The binder covers a mostly helical surface on a trigger factor C-terminal domain-containing protein from the Parcubacteria group. Stretches near both ends of the target sequence form this site, mixing hydrophobic side chains with polar and charged ones. All structures and binding effects described here are inferred by computation, not observed.

Target sequence: MSQKEVIQQFVDELIKQASLDDLPGELLDEQKKNLLAEVERRLGLAVARHLEGEDLDELSRLLETEDIETETLLEFFRSKVANFDELVKETLTKFATEFLQSFPAEIKV

The starting antibody Fv: VH: EVQLQQSGVELVRAGSSVKMSCKASGYTFTLYFMNWVKQRPGQGLEWIGYNYPRNGNTAYNEKFKGKTTLTVDKSSSTAYMQLRSLTSEDSAVYFCARLFMIPVLNGFDYWGQGTTLTVSS VL: DIQMTQIPSSLSASLGDRVSISCRASQDIDDYLNWYQQKPDGTIKLLIYFADKLQSGVPSRFSGSGSGTDYSLTISNLEQEDIATYFCQQLYSDTSTFGGGTKLEIK

This is the structural model for those sequences.
């Protein structure tokens, strides 16, 4: 089980909760890609708040690496944050809450 | 300070109905499924069903469909379970437990203290 | 319904031991597997979610592992407070199910 796969599954579940899973395939794929990128950005910001100077320098070097894989970056984050799973959970919970506030709940009548 | 406060002990006669409550506080009620779980004395856990306050959906374990009715009152952040046609097999502790709307991030992370139901003949 | 088979049904161990509890699903549940602890007073708490994620406030001596149909809970350095019954649960299907439980005793 990879951390990238967990984040992908989170995005899929979020799309279902927003009732966006009926989009045409190309639009759905684009929406998933955009959400994944935003989730990764939010996680990076959350992790950066927990890093000291030399760890930030290492993060900068990794971000300068051409075509760095998401899984490599996530493994770095996990290695530097003692409670990474909790940080991920808190970040994604907040993201989901904010995202779904833009999508009113369906009314069953 | 998430809390699920369940209603008190119930002693009822066979054939009657009972309605118990689970009052939620300390979190956004509409972002969590409210689940109900049965535990007979000395036995394991059995899932009954849920309400999803965000959209009003319910789901039931097939075993409980004719036995139970699950409802919510969003204005009071309270979930209810009604059991009907009570028999001695319904004597158990009943728990409520919340589940975040995105299940990959969580399990049943907060449980009520349980409501003990005793059905007398 | 997805059947959850939990082994052993009871377990006796010494303080400081490392113990493992097995949970097998009747089909692939895609890591939607949780572990719960029920203390003798009846209170229930989440230990592990999504197969191997440690719940906040749970000691690191608890760990989860497995995938597909086979999952395990491991308790290292067993303590007196770990006297409890342990349950696995799947959240893969719309009808959630629990394992039969494992009662842990300290000799």
């Amino acid at each position: 089980m990879s951390q990238k796969e967990v984040i992908q599954q989170f995005v899929d579940e979020l799309i279902k909760q927003a009732s966006l899973d009926d989009l045409p395939g190309e639009l759905l794929d684009e929406q998933k890609k955009n959400l994944l990128a935003e989730v990764e950005r939010r996680l990076g910001l959350a992790v950066a708040r927990h890093l000291e100077g030399e760890d930030l320098d290492e993060l900068s070097r990794l971000l300068e690496t051409e075509d760095i894989e998401t899984e490599t970056l996530l493994e770095f984050f996990r290695s530097k944050v003692a409670n990474f799973d909790e940080l991920v959970k808190e970040t994604l919970t907040k993201f989901a809450t904010e995202f779904l506030q833009s999508f009113p709940a369906e009314i069953k009548v | 300070e998430v809390q699920l406060q369940q209603s008190g002990v119930e002693l009822v006669r066979a054939g009657s109905s009972v309605k118990m409550s689970c009052k939620a506080s300390g979190y956004t009620f509409t972002l969590y499924f409210m689940n109900w779980v049965k535990q007979r004395p000395g036995q394991g856990l059995e899932w009954i069903g849920y309400n999803y306050p965000r959209n009003g959906n319910t789901a039931y374990n097939e075993k409980f469909k004719g036995k139970t009715t699950l409802t919510v009152d969003k204005s009071s952040s309270t979930a209810y379970m009604q059991l009907r046609s009570l028999t001695s097999e319904d004597s158990a502790v009943y728990f409520c437990a919340r589940l975040f709307m995105i299940p990959v991030l969580n399990g049943f992370d907060y449980w009520g203290q349980g409501t003990t139901l005793t059905v007398s003949s | 319904d997805i059947q959850m088979t939990q082994i052993p049904s009871s377990l006796s161990a010494s303080l400081g031991d490392r113990v493992s509890i097995s949970c097998r699903a009747s089909q692939d549940i895609d890591d939607y597997l949780n572990w719960y602890q029920q203390k003798p007073d009846g209170t229930i708490k989440l230990l592990i979610y999504f197969a191997d994620k440690l719940q906040s406030g749970v000691p690191s001596r608890f760990s989860g592992s497995g995938s597909g149909t086979d999952y395990s809970l491991t308790i290292s350095n067993l303590e007196q407070e770990d006297i409890a019954t342990y349950f696995c649960q799947q959240l893969y299907s719309d009808t959630s199910t629990f394992g039969g439980g494992t009662k842990l005793e300290i000799k």

Numbering runs sequentially along each chain, without an antibody numbering scheme. Binder residues are marked heavy or light. Each variant is built on and compared with the current lead, initially the starting design.

## Light Y32

Problem: What does Y to A at position 32 of the light chain, in CDR-L1, do?

Solution: The variant ranks worse. The tyrosine hydrogen-bonds to target Q9 and E13 and rests against Q9. Alanine has neither the reach nor the hydroxyl for this, which may be why no reliable pose emerges.

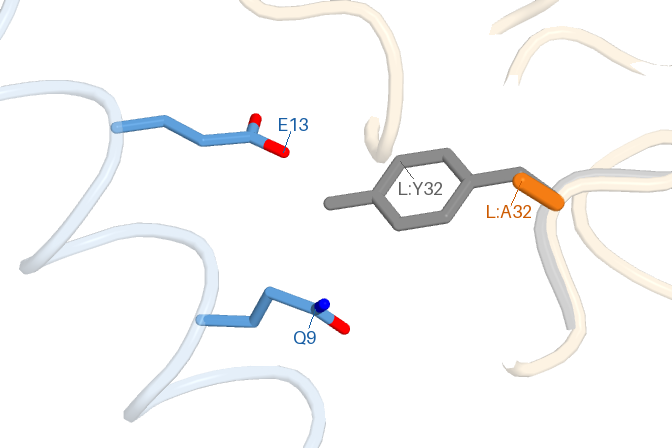
Light Y to A at position 32, overlaid on the earlier pose near Q9 and E13, with the old side chain gray, the new one orange and target residues blue. These views use one predicted model apiece and draw its polar contacts as dashes; the text follows the consensus of the predictions, so the two can differ.

## Heavy V104

Problem: How does V to N at position 104, in heavy CDR-H3, fare?

Solution: Predicted binding is weaker. Valine lies against target F10 and E13, and its backbone hydrogen-bonds to E13. The variant cannot be placed with confidence, but a polar amide is plausibly a poorer neighbor for the F10 ring.

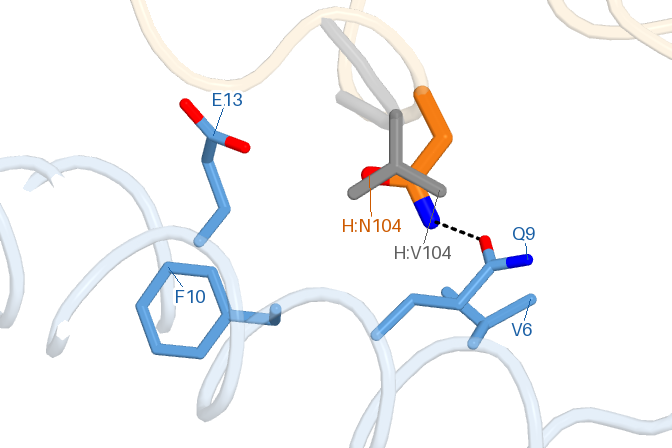
Heavy V to N at position 104, with target V6, Q9, F10 and E13.

## Heavy R54

Problem: What follows from R to Y at position 54, in heavy CDR-H2?

Solution: The mutation is expected to hurt. Arginine hydrogen-bonds to the backbone of target Q17 and F103 and touches A105. A rigid tyrosine probably cannot replace this flexible donor, though the variant's binding geometry is uncertain.

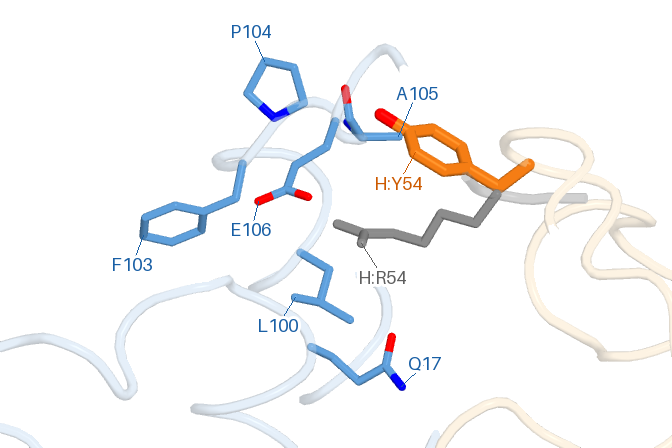
Heavy R to Y at position 54, overlaid on the earlier pose near target Q17, F103 and A105.

## Heavy F100

Problem: What is the effect of F to L at position 100, in heavy CDR-H3?

Solution: Predicted affinity is lower, and the pose is unresolved. Phenylalanine sits against target T93 and A96. Leucine is also hydrophobic, so the broad, flat ring may be what suits these small helix residues.

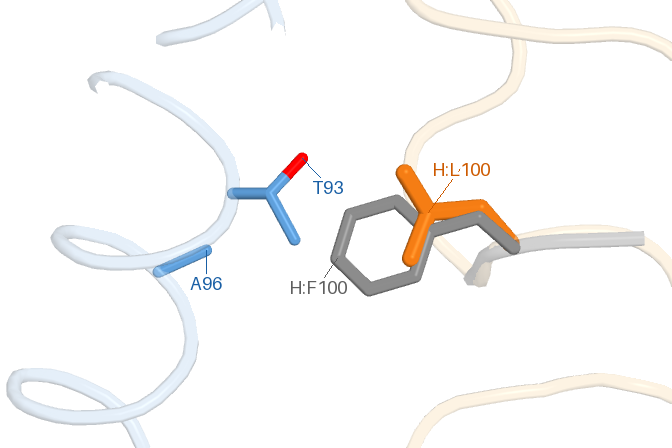
Heavy F to L at position 100, with target T93 and A96.

## Heavy L105 and N106

Problem: What happens with L to Y at position 105 and N to Q at position 106, both in heavy CDR-H3?

Solution: The pair ranks worse. In the current lead, leucine nestles against target F10 and L92, while asparagine hydrogen-bonds to K89. Tyrosine could crowd the hydrophobic patch, or the longer glutamine could misplace its amide. The model settles on no dependable arrangement, and the two effects cannot be separated.

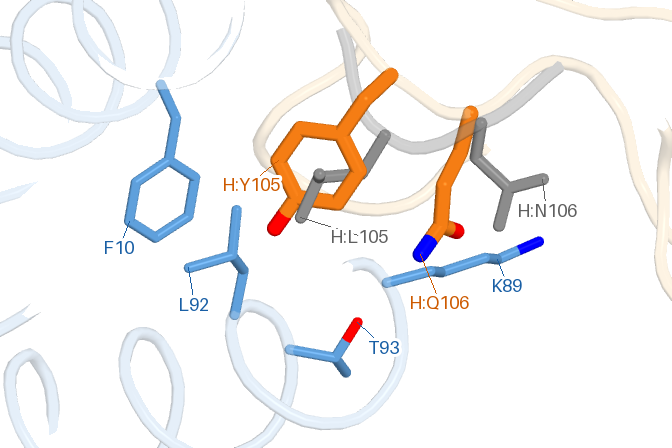
Heavy L to Y at position 105 and N to Q at position 106, overlaid on the earlier pose near target F10, K89 and L92.

## Heavy M101

Problem: What does M to V at position 101, in heavy CDR-H3, change?

Solution: The modelled interaction gets stronger, and this variant becomes the current lead. Methionine touches target Q17, A96 and L100, whereas valine keeps only Q17. However, heavy L31 now reaches target L100, and heavy P103 meets target E13. The compact, branched side chain may let its neighbors settle closer.

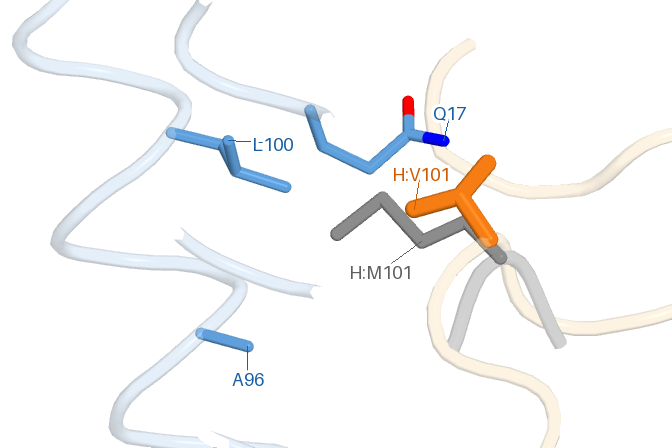
Heavy M to V at position 101, with target Q17, A96 and L100.

## Heavy F100 and light F50

Problem: How do F to S at position 100 in heavy CDR-H3 and F to I at position 50 in light CDR-L2 combine?

Solution: Predicted binding is much weaker, with no trustworthy pose. The heavy ring covers target T93 and A96, and the light ring covers M1 and V6. Losing aromatic surface at both sites is a likely cause, although each mutation's share is unknown.

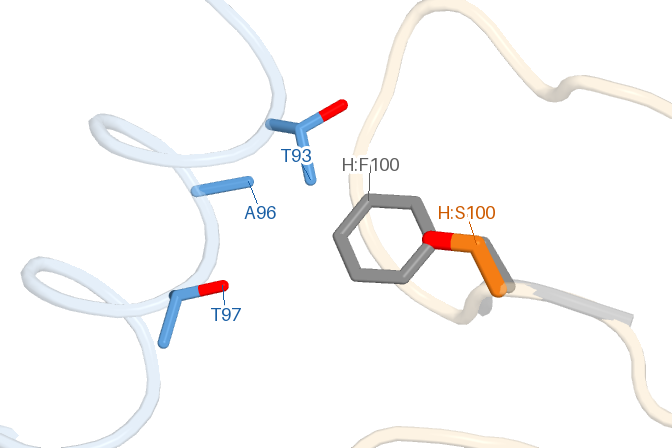
Heavy F to S at position 100, overlaid on the earlier pose near target T93, A96 and T97.

## Heavy F33 and light D30

Problem: What comes of F to I at position 33 in heavy CDR-H1, with D to F at position 30 in light CDR-L1?

Solution: This variant ranks far worse and cannot be positioned reliably. In the current lead, heavy F33 only grazes target Q17, and light D30 only brushes M1. Such marginal contacts do not explain the large loss.

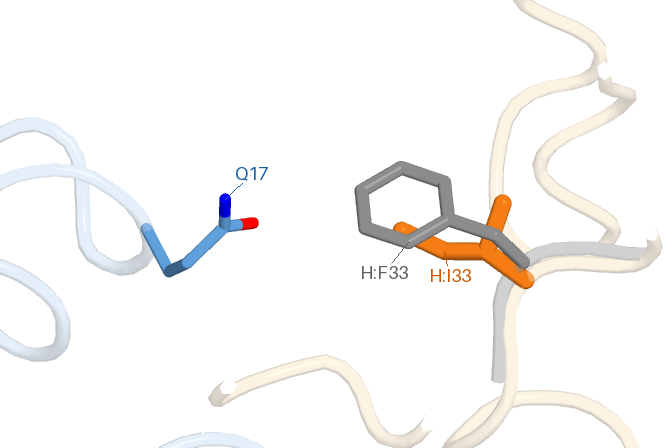
Heavy F to I at position 33, overlaid on the earlier pose near target Q17.

## Heavy L105 and light S56

Problem: What results from L to T at position 105 in heavy CDR-H3 and S to T at position 56 in light CDR-L2?

Solution: Predicted affinity is much lower. Leucine contacts target F10 and L92, and serine hydrogen-bonds to E86. Threonine is shorter and more polar than leucine, and bulkier than serine. Either change could contribute, and the resulting complex is too uncertain to inspect.

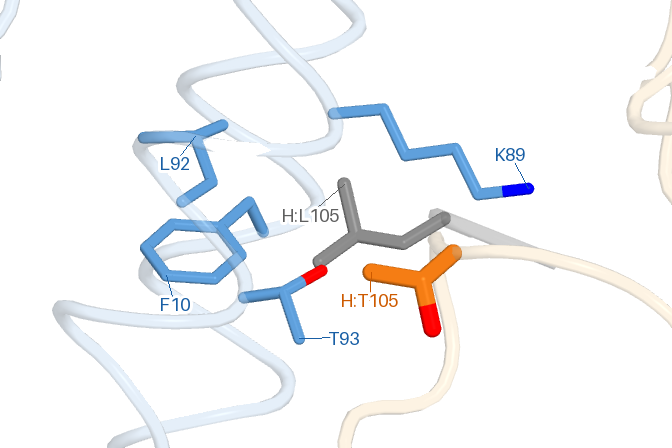
Heavy L to T at position 105, overlaid on the earlier pose near target F10 and L92.

## Light D31

Problem: How does D to K at position 31, in light CDR-L1, affect the design?

Solution: The mutation is expected to hurt badly. Aspartate hydrogen-bonds to the backbone of target M1, and lysine cannot take over as an acceptor. That may matter in this background, but no credible pose is available to check it.

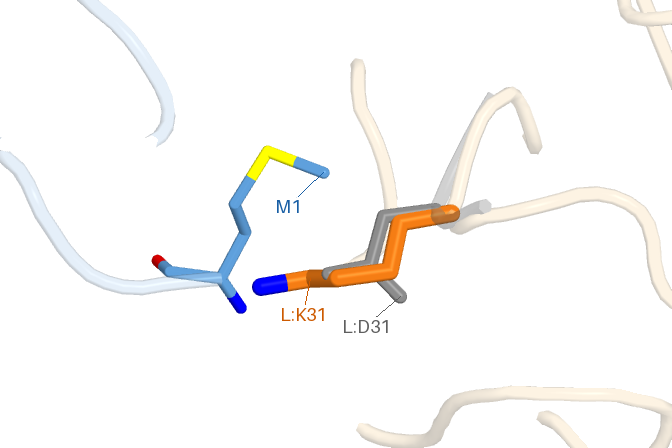
Light D to K at position 31, overlaid on the earlier pose near target M1.

## Heavy L105

Problem: What does L to F at position 105, in heavy CDR-H3, bring?

Solution: The modelled interaction gets weaker. Phenylalanine retains target F10 and L92 and adds V6, V88 and K89. Heavy V104 gains V6 but loses F10 and its backbone hydrogen bond to E13, while heavy P103 also leaves E13. The larger ring seems to win its contacts by displacing the rest of the loop.

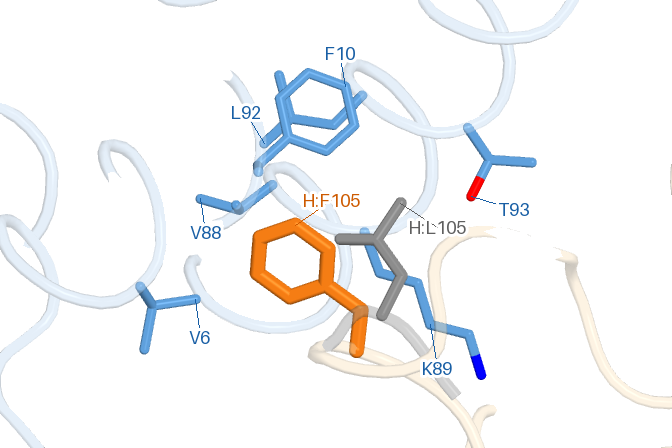
Heavy L to F at position 105, with target V6, F10, V88, K89 and L92.

## Heavy P103

Problem: What happens with P to R at position 103, in heavy CDR-H3?

Solution: Predicted affinity is higher, making this the current lead. Proline rests against target E13, whereas arginine hydrogen-bonds to it through its own backbone. Heavy V104 loses contact with target Q9. Proline lacks a backbone NH, so supplying that donor may matter more than adding a positive charge.

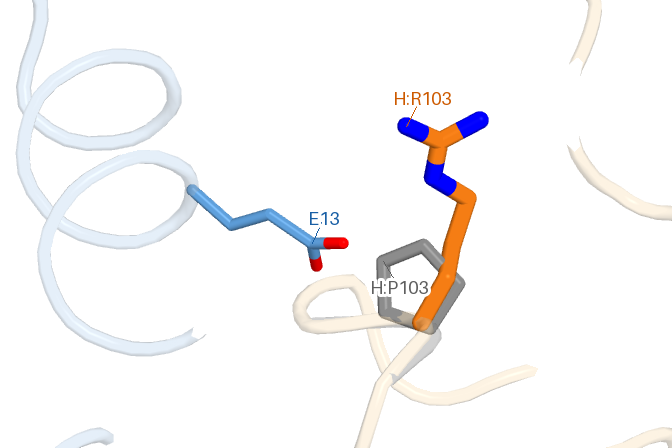
Heavy P to R at position 103, with target E13.

## Heavy F33 and light D31

Problem: How does F to Y at position 33 in heavy CDR-H1 fare alongside D to K at position 31 in light CDR-L1?

Solution: Predicted binding is stronger, and both mutations join the current lead. Where phenylalanine skims target Q17, tyrosine hydrogen-bonds to it. Lysine gives up aspartate's hydrogen bond to the M1 backbone, but stays against M1 and forms a salt bridge with target E5. Heavy Y52 gains packing on Q17 and heavy V101 a backbone hydrogen bond to it, while heavy I102 loses it. Heavy V104 reaches target V6.

The same lysine alone ranks far worse before heavy R103 is present. Its effect may therefore depend on context, or the tyrosine may outweigh its cost.

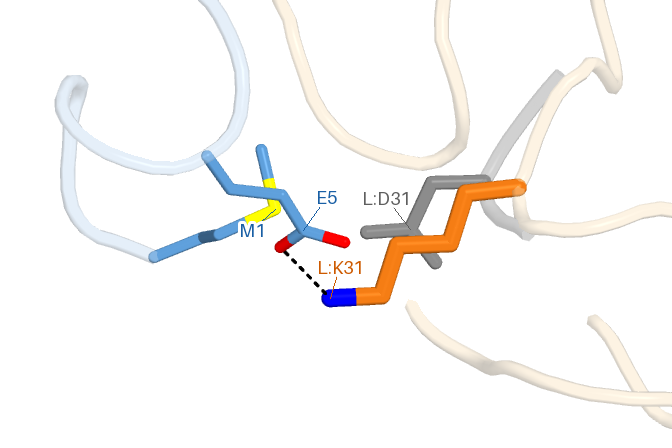
Light D to K at position 31, with target M1 and E5.

## Heavy L31

Problem: What is the effect of L to P at position 31, in heavy CDR-H1?

Solution: The modelled interaction gets much weaker. Leucine spans target T97 and L100, while proline scarcely reaches T97. Heavy V101 also loses its backbone hydrogen bond to Q17, and light K31 its packing on E5, although light D30 moves away from that like charge. Proline's short, constrained ring may both remove hydrophobic contact and shift the binder.

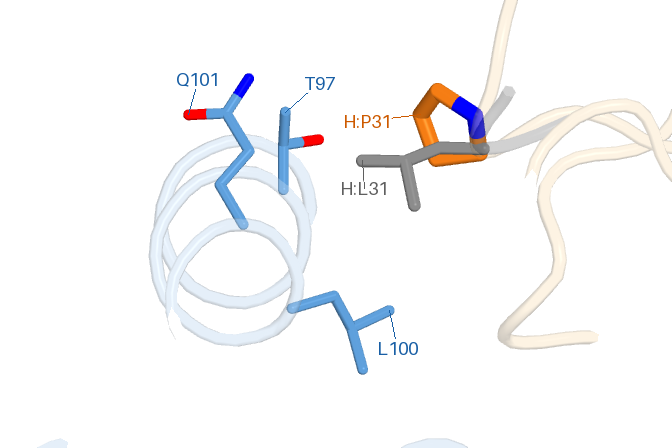
Heavy L to P at position 31, with target T97, L100 and Q101.

## Heavy Y32 and N106

Problem: What follows from Y to R at position 32 in heavy CDR-H1 and N to I at position 106 in heavy CDR-H3?

Solution: The variant ranks far worse, and its placement is unclear. Tyrosine has only a glancing contact with target T93, while asparagine hydrogen-bonds to K89. Isoleucine's side chain cannot make that bond, but the arginine may also contribute.

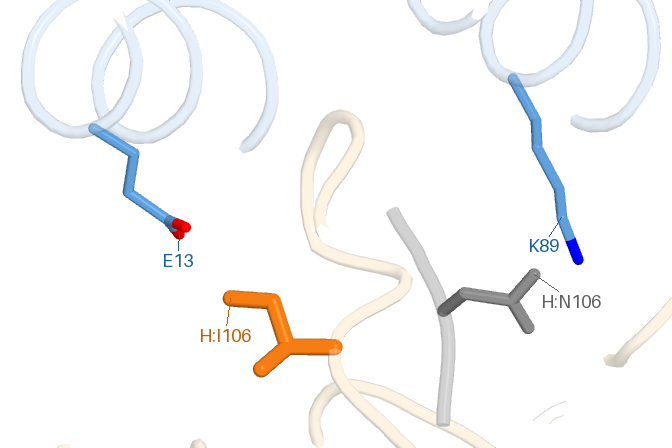
Heavy N to I at position 106, overlaid on the earlier pose near target E13 and K89.

## What the target wants

The best design carries M to V at position 101, P to R at position 103 and F to Y at position 33 in the heavy chain, plus D to K at position 31 in the light chain. It ranks far better than the start, and its interface is modelled with confidence.

Final sequence: VH: EVQLQQSGVELVRAGSSVKMSCKASGYTFTLYYMNWVKQRPGQGLEWIGYNYPRNGNTAYNEKFKGKTTLTVDKSSSTAYMQLRSLTSEDSAVYFCARLFVIRVLNGFDYWGQGTTLTVSS VL: DIQMTQIPSSLSASLGDRVSISCRASQDIDKYLNWYQQKPDGTIKLLIYFADKLQSGVPSRFSGSGSGTDYSLTISNLEQEDIATYFCQQLYSDTSTFGGGTKLEIK

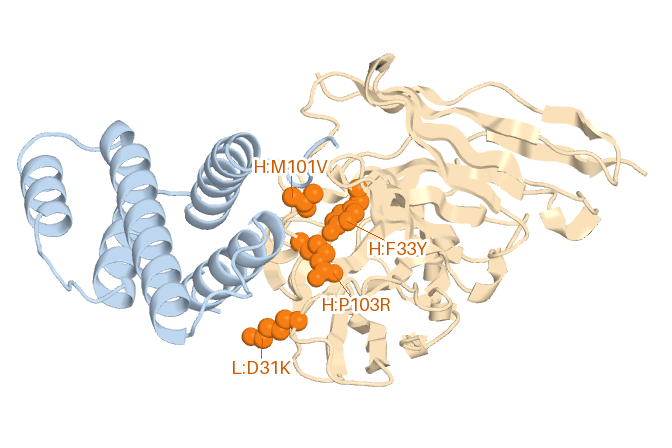
The final complex, with the target pale blue, the binder pale orange and side chains that differ from the start as orange spheres.

The predictions favor well-fitted hydrophobic side chains: heavy I102, V104 and L105 around target F10, a compact heavy V101, an aromatic heavy F100 over T93 and A96, and heavy L31 across T97 and L100.

They also favor polar partners around this core. Target E13 bonds to light Y32 and the backbone of heavy R103 and V104. Target Q17 bonds to heavy Y33, Y52, R54 and the V101 backbone. Light F50 on target M1 and V6, heavy N106 on K89 and light S56 on E86 remain, though none is tested alone. Light K31 pairs with target E5, but is supported only in combination.

The predictions argue against stripping the rings from light Y32 or heavy F100, replacing heavy R54 with tyrosine, making heavy position 104 polar, enlarging heavy L105 or placing proline at heavy position 31. Extra contacts appear to help only when the neighboring hydrogen-bond network survives.